# Reshaping a nanobody against an actinomycete acetyltransferase

The starting design was a nanobody that sat across helices and strands of an acetyltransferase from Actinomycetes, using all three CDR loops and part of its framework.

Target sequence: MIVRLAGDEDFPGFLGLAAQVEHWFGPMVEEVGFHDAVREHIRRSRALVAVSSGPELLGGLLFGAEASTHHVHWLVISEQARGKGVGRALMSDATRRWVRGPGSIEVVTFGADHPGAVASGARVFYERLGFAPAEPADPGPEGGPRQIYRRTVT

Starting nanobody: EVQVVESGGGLVQPGGSLRLSCAASGFTLGSRSIIMGWYRQAPGNQHERVAIIVSRDRTDYPDSVKGRFTISRDNAKNTGYLQMNSLKSEDTAVYYCAAFILGGGFSSYWGQGTQVTVSS

Numbering is sequential along each chain, not by an antibody scheme. In CDR3, Gly103 and Gly104 formed backbone hydrogen bonds with target His73 and Val108, while Phe106 lay against target Met28, Glu31, Gly33 and Phe34. Framework residues Tyr39 and Arg49 held target Asp36.

All structures and binding changes here were computed predictions, not measurements. Each round applied two swaps to the incumbent, the best nanobody so far.

## Round 1

Isoleucine 52 to tyrosine was paired with glycine 104 to tryptophan. Ile52 had touched target Asp36, and Gly104 had bonded to target Val108. The variant ranked lower and was dropped.

Tyr52 met target Glu40 instead, while Trp104 kept the backbone bond and reached target Phe25, Phe110 and Arg146. Binder Asp60 and Phe106 each lost contact elsewhere, suggesting that the added bulk disturbed the fit.

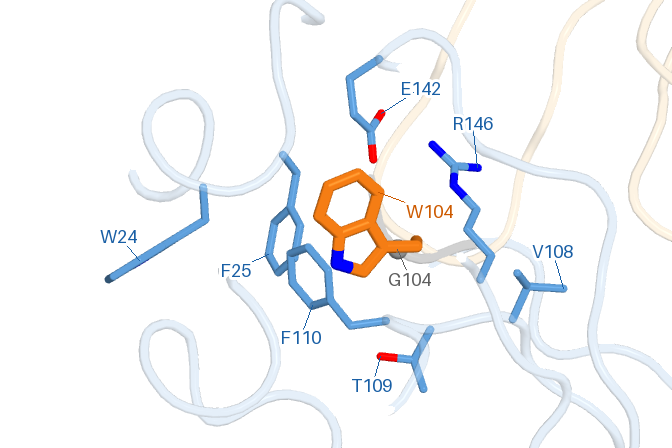
Glycine 104 (old side chains gray) to tryptophan (new ones orange), with target Phe25, Phe110 and Arg146 in blue. Each close-up shows one of several predicted models, with close polar atoms joined by dashes; the text goes by what most predictions agree on, which may be fewer bonds.

## Round 2

The swaps were serine 33 to histidine and isoleucine 35 to valine, at CDR1 positions touching target His73 and Ala37 respectively. The modelled interaction got weaker, so the starting design stayed.

His33 lay against target His71 and Val108, but Val35 had no lasting partner. The shorter side chain may have been unable to reach the helix.

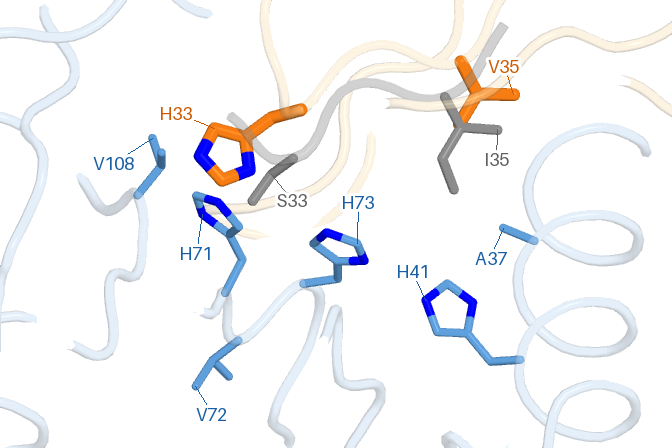
Serine 33 to histidine and isoleucine 35 to valine, with target Ala37, His71 and His73.

## Round 3

Arginine 32 to serine in CDR1 came with serine 107 to arginine in CDR3. Arg32 had only grazed target His71, Val108 and Ile148, as Ser107 had target Pro141. The modelled interface improved, and this became the incumbent.

Ser32 hydrogen-bonded to target His71 and, through its backbone, His73. Arg107 lay along target Gly140 and Pro141 and bonded to the Pro139 backbone. Both replaced glancing contacts with defined ones, so either could have helped.

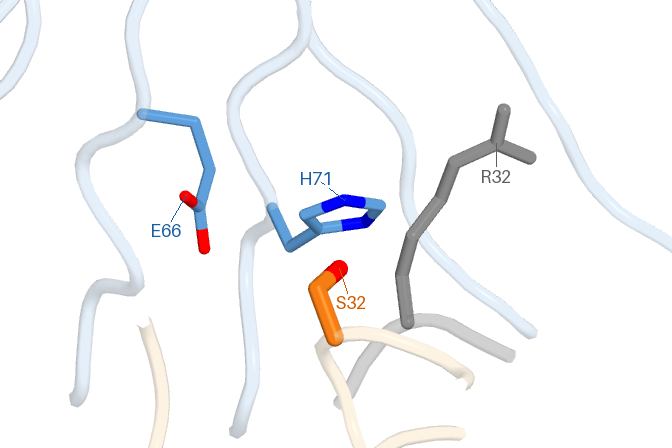
Arginine 32 to serine, with the old binder overlaid on the new pose beside target Glu66 and His71.

## Round 4

Glycine 103 to phenylalanine and glycine 104 to leucine altered the stretch whose backbone bonded to target His73, Val108 and Arg146. The design ranked far worse and was discarded.

The new side chains reached target Thr109, Phe110 and their neighbours, but those backbone bonds disappeared. Hydrophobic contact apparently could not replace close pairing with the target's strands.

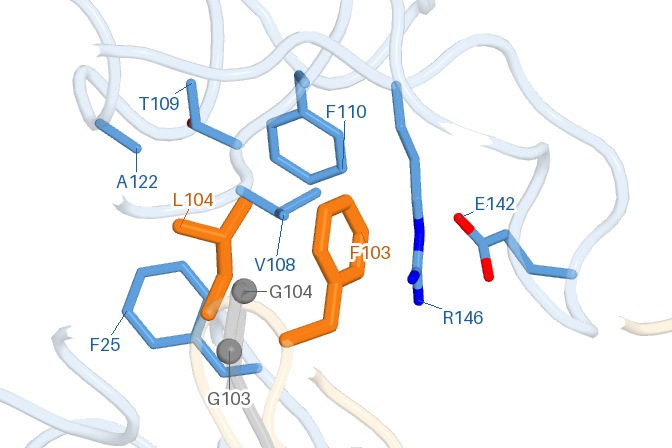
Glycine 103 to phenylalanine and glycine 104 to leucine, with target Phe25, Val108 and Phe110.

## Round 5

Next came glycine 105 to isoleucine and tyrosine 109 to tryptophan. Gly105 had brushed target Phe25 and Trp74, while Tyr109 had no consistent contact. The modelled interface deteriorated sharply, and neither swap was kept.

Ile105 met target Phe25 and Phe110, and Trp109 met Pro141. However, the pose shifted, and binder Gly104 and Arg107 lost their bonds to target Arg146 and Pro139, possibly through crowding.

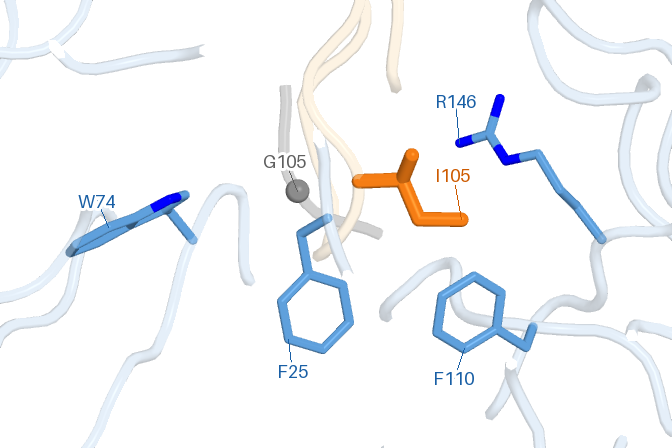
Glycine 105 to isoleucine, with target Phe25, Trp74 and Phe110.

## Round 6

Arginine 56 to lysine accompanied leucine 102 to glutamine. In CDR2, Arg56 had formed a salt bridge with target Glu66 and bonded to the Ala65 backbone; Leu102 had rested on target His73. The variant was predicted to bind much worse and was set aside.

Lys56 kept the bridge without the backbone bond, and binder Arg107 lost its bond to target Pro139. Gln102 still touched His73, but a polar amide may suit that spot less than leucine.

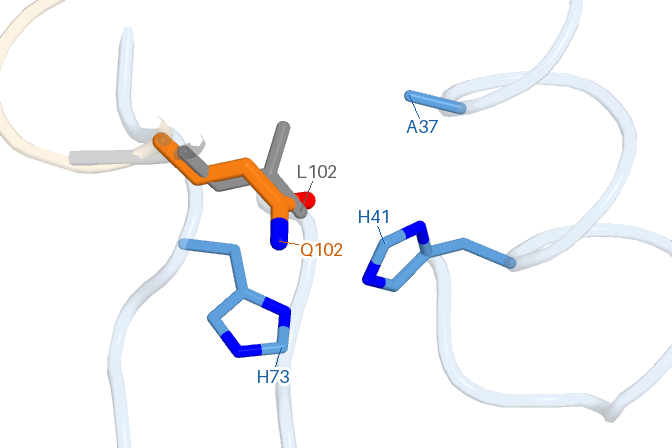
Leucine 102 to glutamine, with target Ala37, His41 and His73.

## Round 7

This round combined serine 32 to asparagine with glycine 103 to phenylalanine. Both old residues had bonded to target His73, and Ser32 also to His71. The ranking was essentially unchanged, so the incumbent stayed.

Asn32 bonded to target Ala65 and Glu66, and Phe103 covered His71 and Glu106 through Val108. These gains perhaps offset the hydrogen bonds lost along CDR3. Phenylalanine was thus tolerable at 103 here, hinting that Leu104 contributed to the drop in round 4.

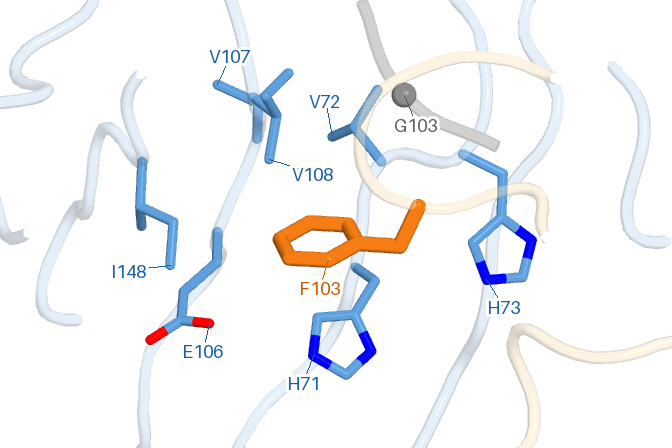
Glycine 103 to phenylalanine, with target His71, Glu106 and Val108.

## Round 8

CDR2 received serine 55 to phenylalanine and arginine 56 to glycine. Ser55 had skimmed target Arg44 and Glu66, while Arg56 had held Ala65 and Glu66. The design ranked higher and took over as incumbent.

Phe55 settled against target His41, Arg44, Arg46, Gly64 and His73, whereas Gly56 made no stable contact. Aromatic rings suit the flat faces of histidine and arginine, which plausibly outweighed the lost salt bridge. Glycine may also have let the loop adjust.

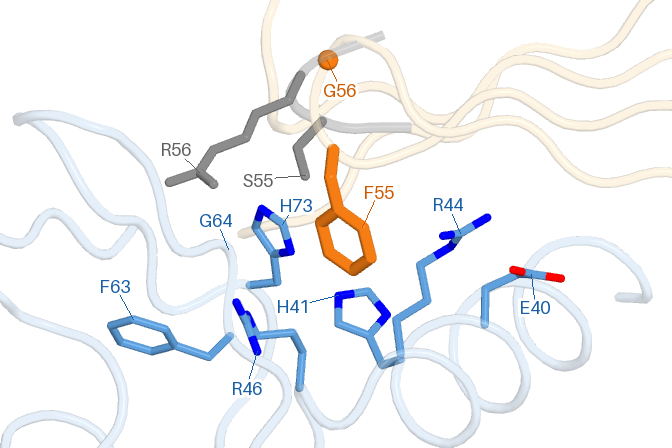
Serine 55 to phenylalanine and arginine 56 to glycine, with target His41, Arg44 and His73.

## Round 9

Leucine 102 to isoleucine was tried with glycine 104 to aspartate. Leu102 had touched target His73, and Gly104 had bonded to Val108 and Arg146. The modelled interaction got much weaker, leaving the incumbent in place.

Ile102 contacted target Ala37 and His73. Asp104 lost both backbone bonds and put a charge against target Phe25 and Thr109, probably a costly place to shed water.

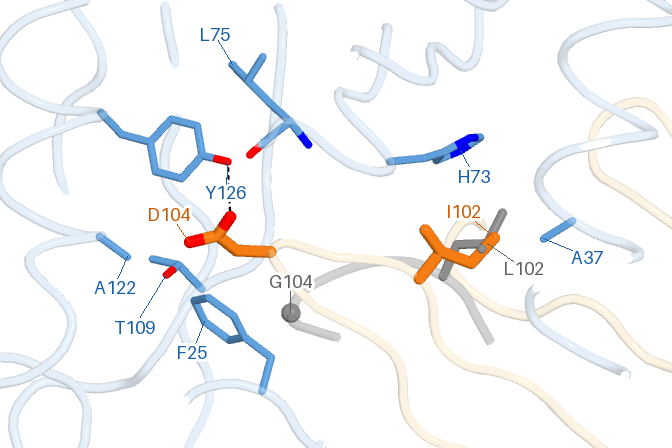
Leucine 102 to isoleucine and glycine 104 to aspartate, with target Phe25, His73 and Thr109.

## Round 10

Glycine 26 to leucine joined leucine 102 to valine. Gly26, in CDR1, had lightly touched target Asp138, and Leu102 had leaned on His73. The pair ranked worse and was not retained.

Both positions kept their partners, although binder Arg107 lost its bond to target Pro139. Valine may have filled the space less well, but the contacts gave no clear explanation.

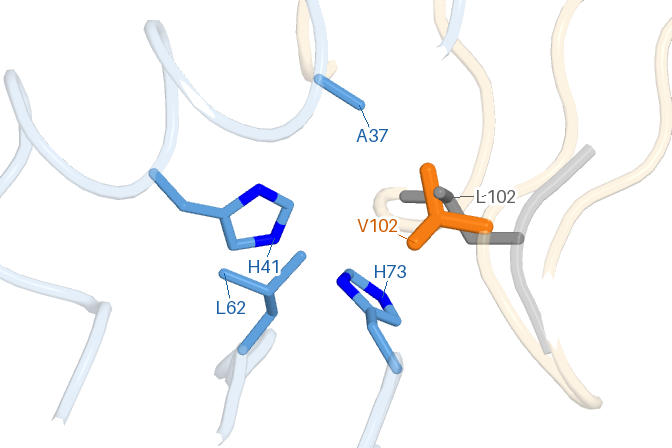
Leucine 102 to valine, with target Ala37, Leu62 and His73.

## Round 11

Glycine 26 to serine and glycine 105 to arginine replaced residues in faint contact with target Asp138 and Phe25 respectively. The result was predicted to bind worse, and the incumbent remained.

Ser26 found no regular partner. Arg105 reached target Phe25 and Phe110, while binder Gly104 lost its bond to Arg146. Isoleucine had shown the same pattern, suggesting that bulk at 105 displaced the neighbouring backbone.

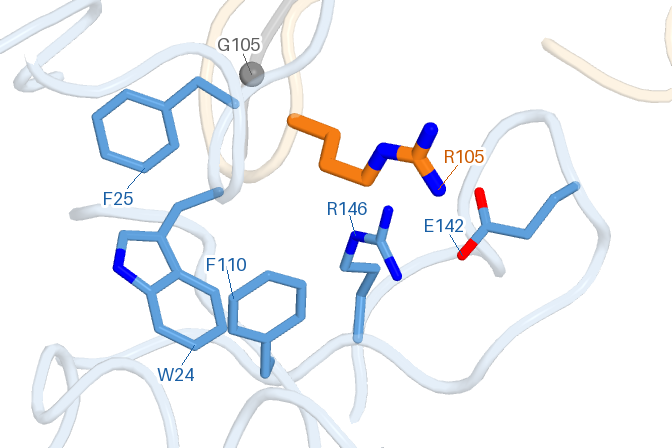
Glycine 105 to arginine, with target Phe25, Phe110 and Arg146.

## Round 12

Serine 32 to arginine was combined with glycine 103 to serine. Ser32 had by now been bonding to target Glu66, and Gly103 to the His73 backbone. The modelled interface deteriorated, and both swaps were dropped.

Arg32 contacted target His71 and His73 and formed a salt bridge with Glu106. Ser103 touched target Val108 but gave up the backbone pairing, which may have cost more than the bridge supplied.

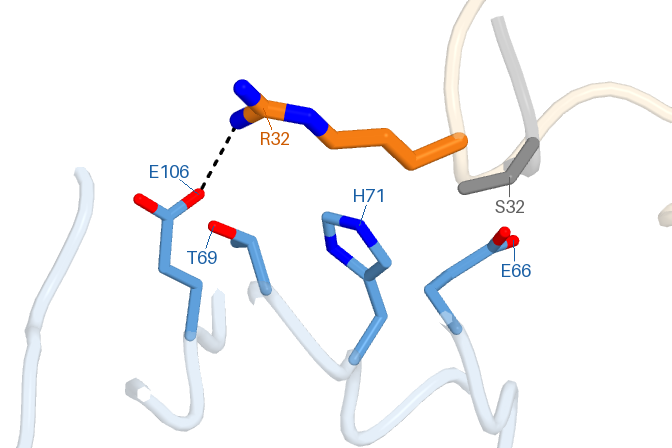
Serine 32 to arginine, with target Glu66, His71 and Glu106.

## Round 13

The swaps were threonine 59 to aspartate and arginine 107 to leucine. The Thr59 backbone in CDR2 had bonded to target Arg44, and Arg107 had held the target loop from Pro139 to Pro141. This variant ranked far lower and was abandoned.

Asp59 gained a salt bridge with target Arg43 but sat near the negative Glu40. Leu107 still touched the loop but could not donate a side-chain hydrogen bond. Repulsion and the missing bond may both have mattered.

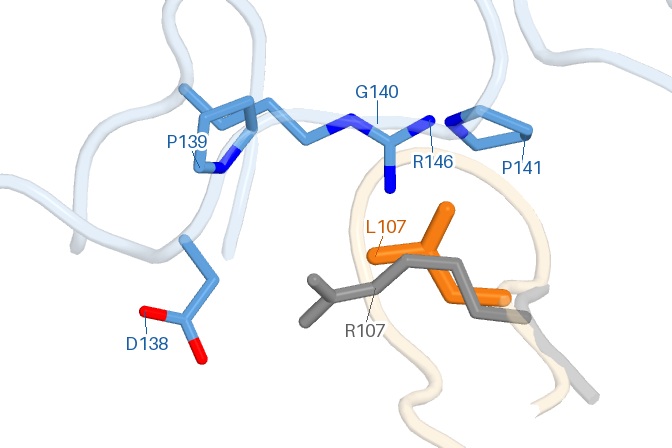
Arginine 107 to leucine, with target Pro139, Gly140 and Pro141.

## Round 14

Isoleucine 35 to phenylalanine and valine 54 to phenylalanine changed residues facing a target helix, at Ala37 and Glu40 respectively. The modelled interaction got stronger, making this the incumbent.

Phe35 spanned target Gly33 and Ala37, Phe54 spanned Asp36 and Glu40, and binder Arg58 gained a salt bridge with Glu40. Each ring covered successive helical turns, and the small glycine and alanine probably left room for a close fit.

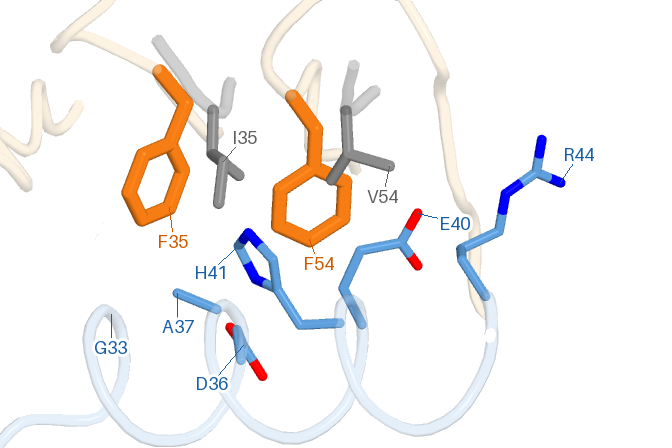
Isoleucine 35 and valine 54 to phenylalanine, with target Gly33, Asp36, Ala37 and Glu40.

## Round 15

Isoleucine 34 to valine in CDR1 and aspartate 57 to glycine in CDR2 involved residues without persistent target contacts. The design ranked about level with the incumbent, which was kept.

Neither new residue engaged the target, and gains and losses elsewhere seemingly cancelled out.

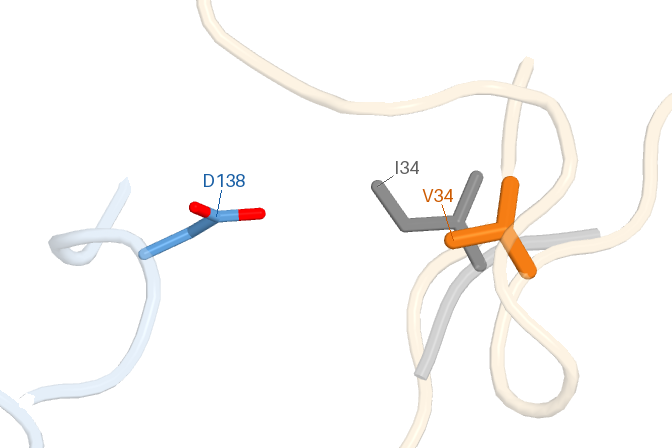
Isoleucine 34 to valine, with target Asp138.

## The final design

The best design came from round 14 and ranked far higher than the start. It carried Ser32, Phe35, Phe54, Phe55, Gly56 and Arg107.

Final sequence: EVQVVESGGGLVQPGGSLRLSCAASGFTLGSSSIFMGWYRQAPGNQHERVAIIFFGDRTDYPDSVKGRFTISRDNAKNTGYLQMNSLKSEDTAVYYCAAFILGGGFRSYWGQGTQVTVSS

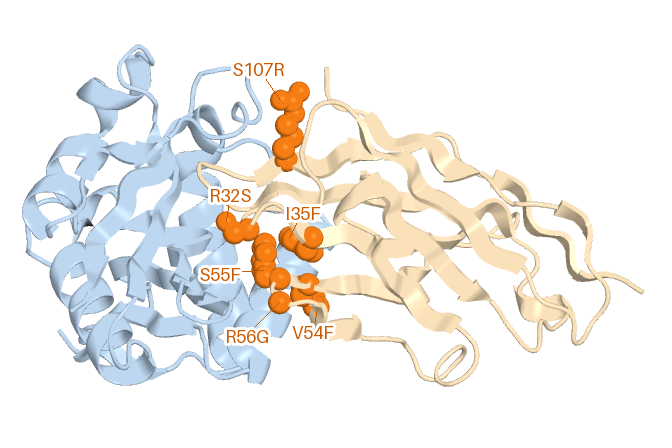
The final complex, with the target pale blue, the binder pale orange and the changed side chains as orange spheres.

## What this target wants

The predictions favored aromatic rings at binder positions 35 and 54, along the target helix, and at 55, against target His41 and His73, with glycine at 56. They also favored a small polar residue at 32 and arginine at 107, which could bond to the target's loop backbone. These swaps arrived in pairs, so individual credit remained uncertain.

Binder Tyr39 and Arg49 at target Asp36, Ser108 at Glu31, and the aromatic Phe100, Phe106 and Trp110 also carried the modelled interface, though none was varied.

In CDR3, the predictions favored keeping Leu102 and the glycines at 103 to 105, with some tolerance at 103. Every pair that replaced 102, 104 or 105 ranked lower. The main change to avoid was extra bulk or charge at 104 and 105, where a bare backbone appeared to fit this target best.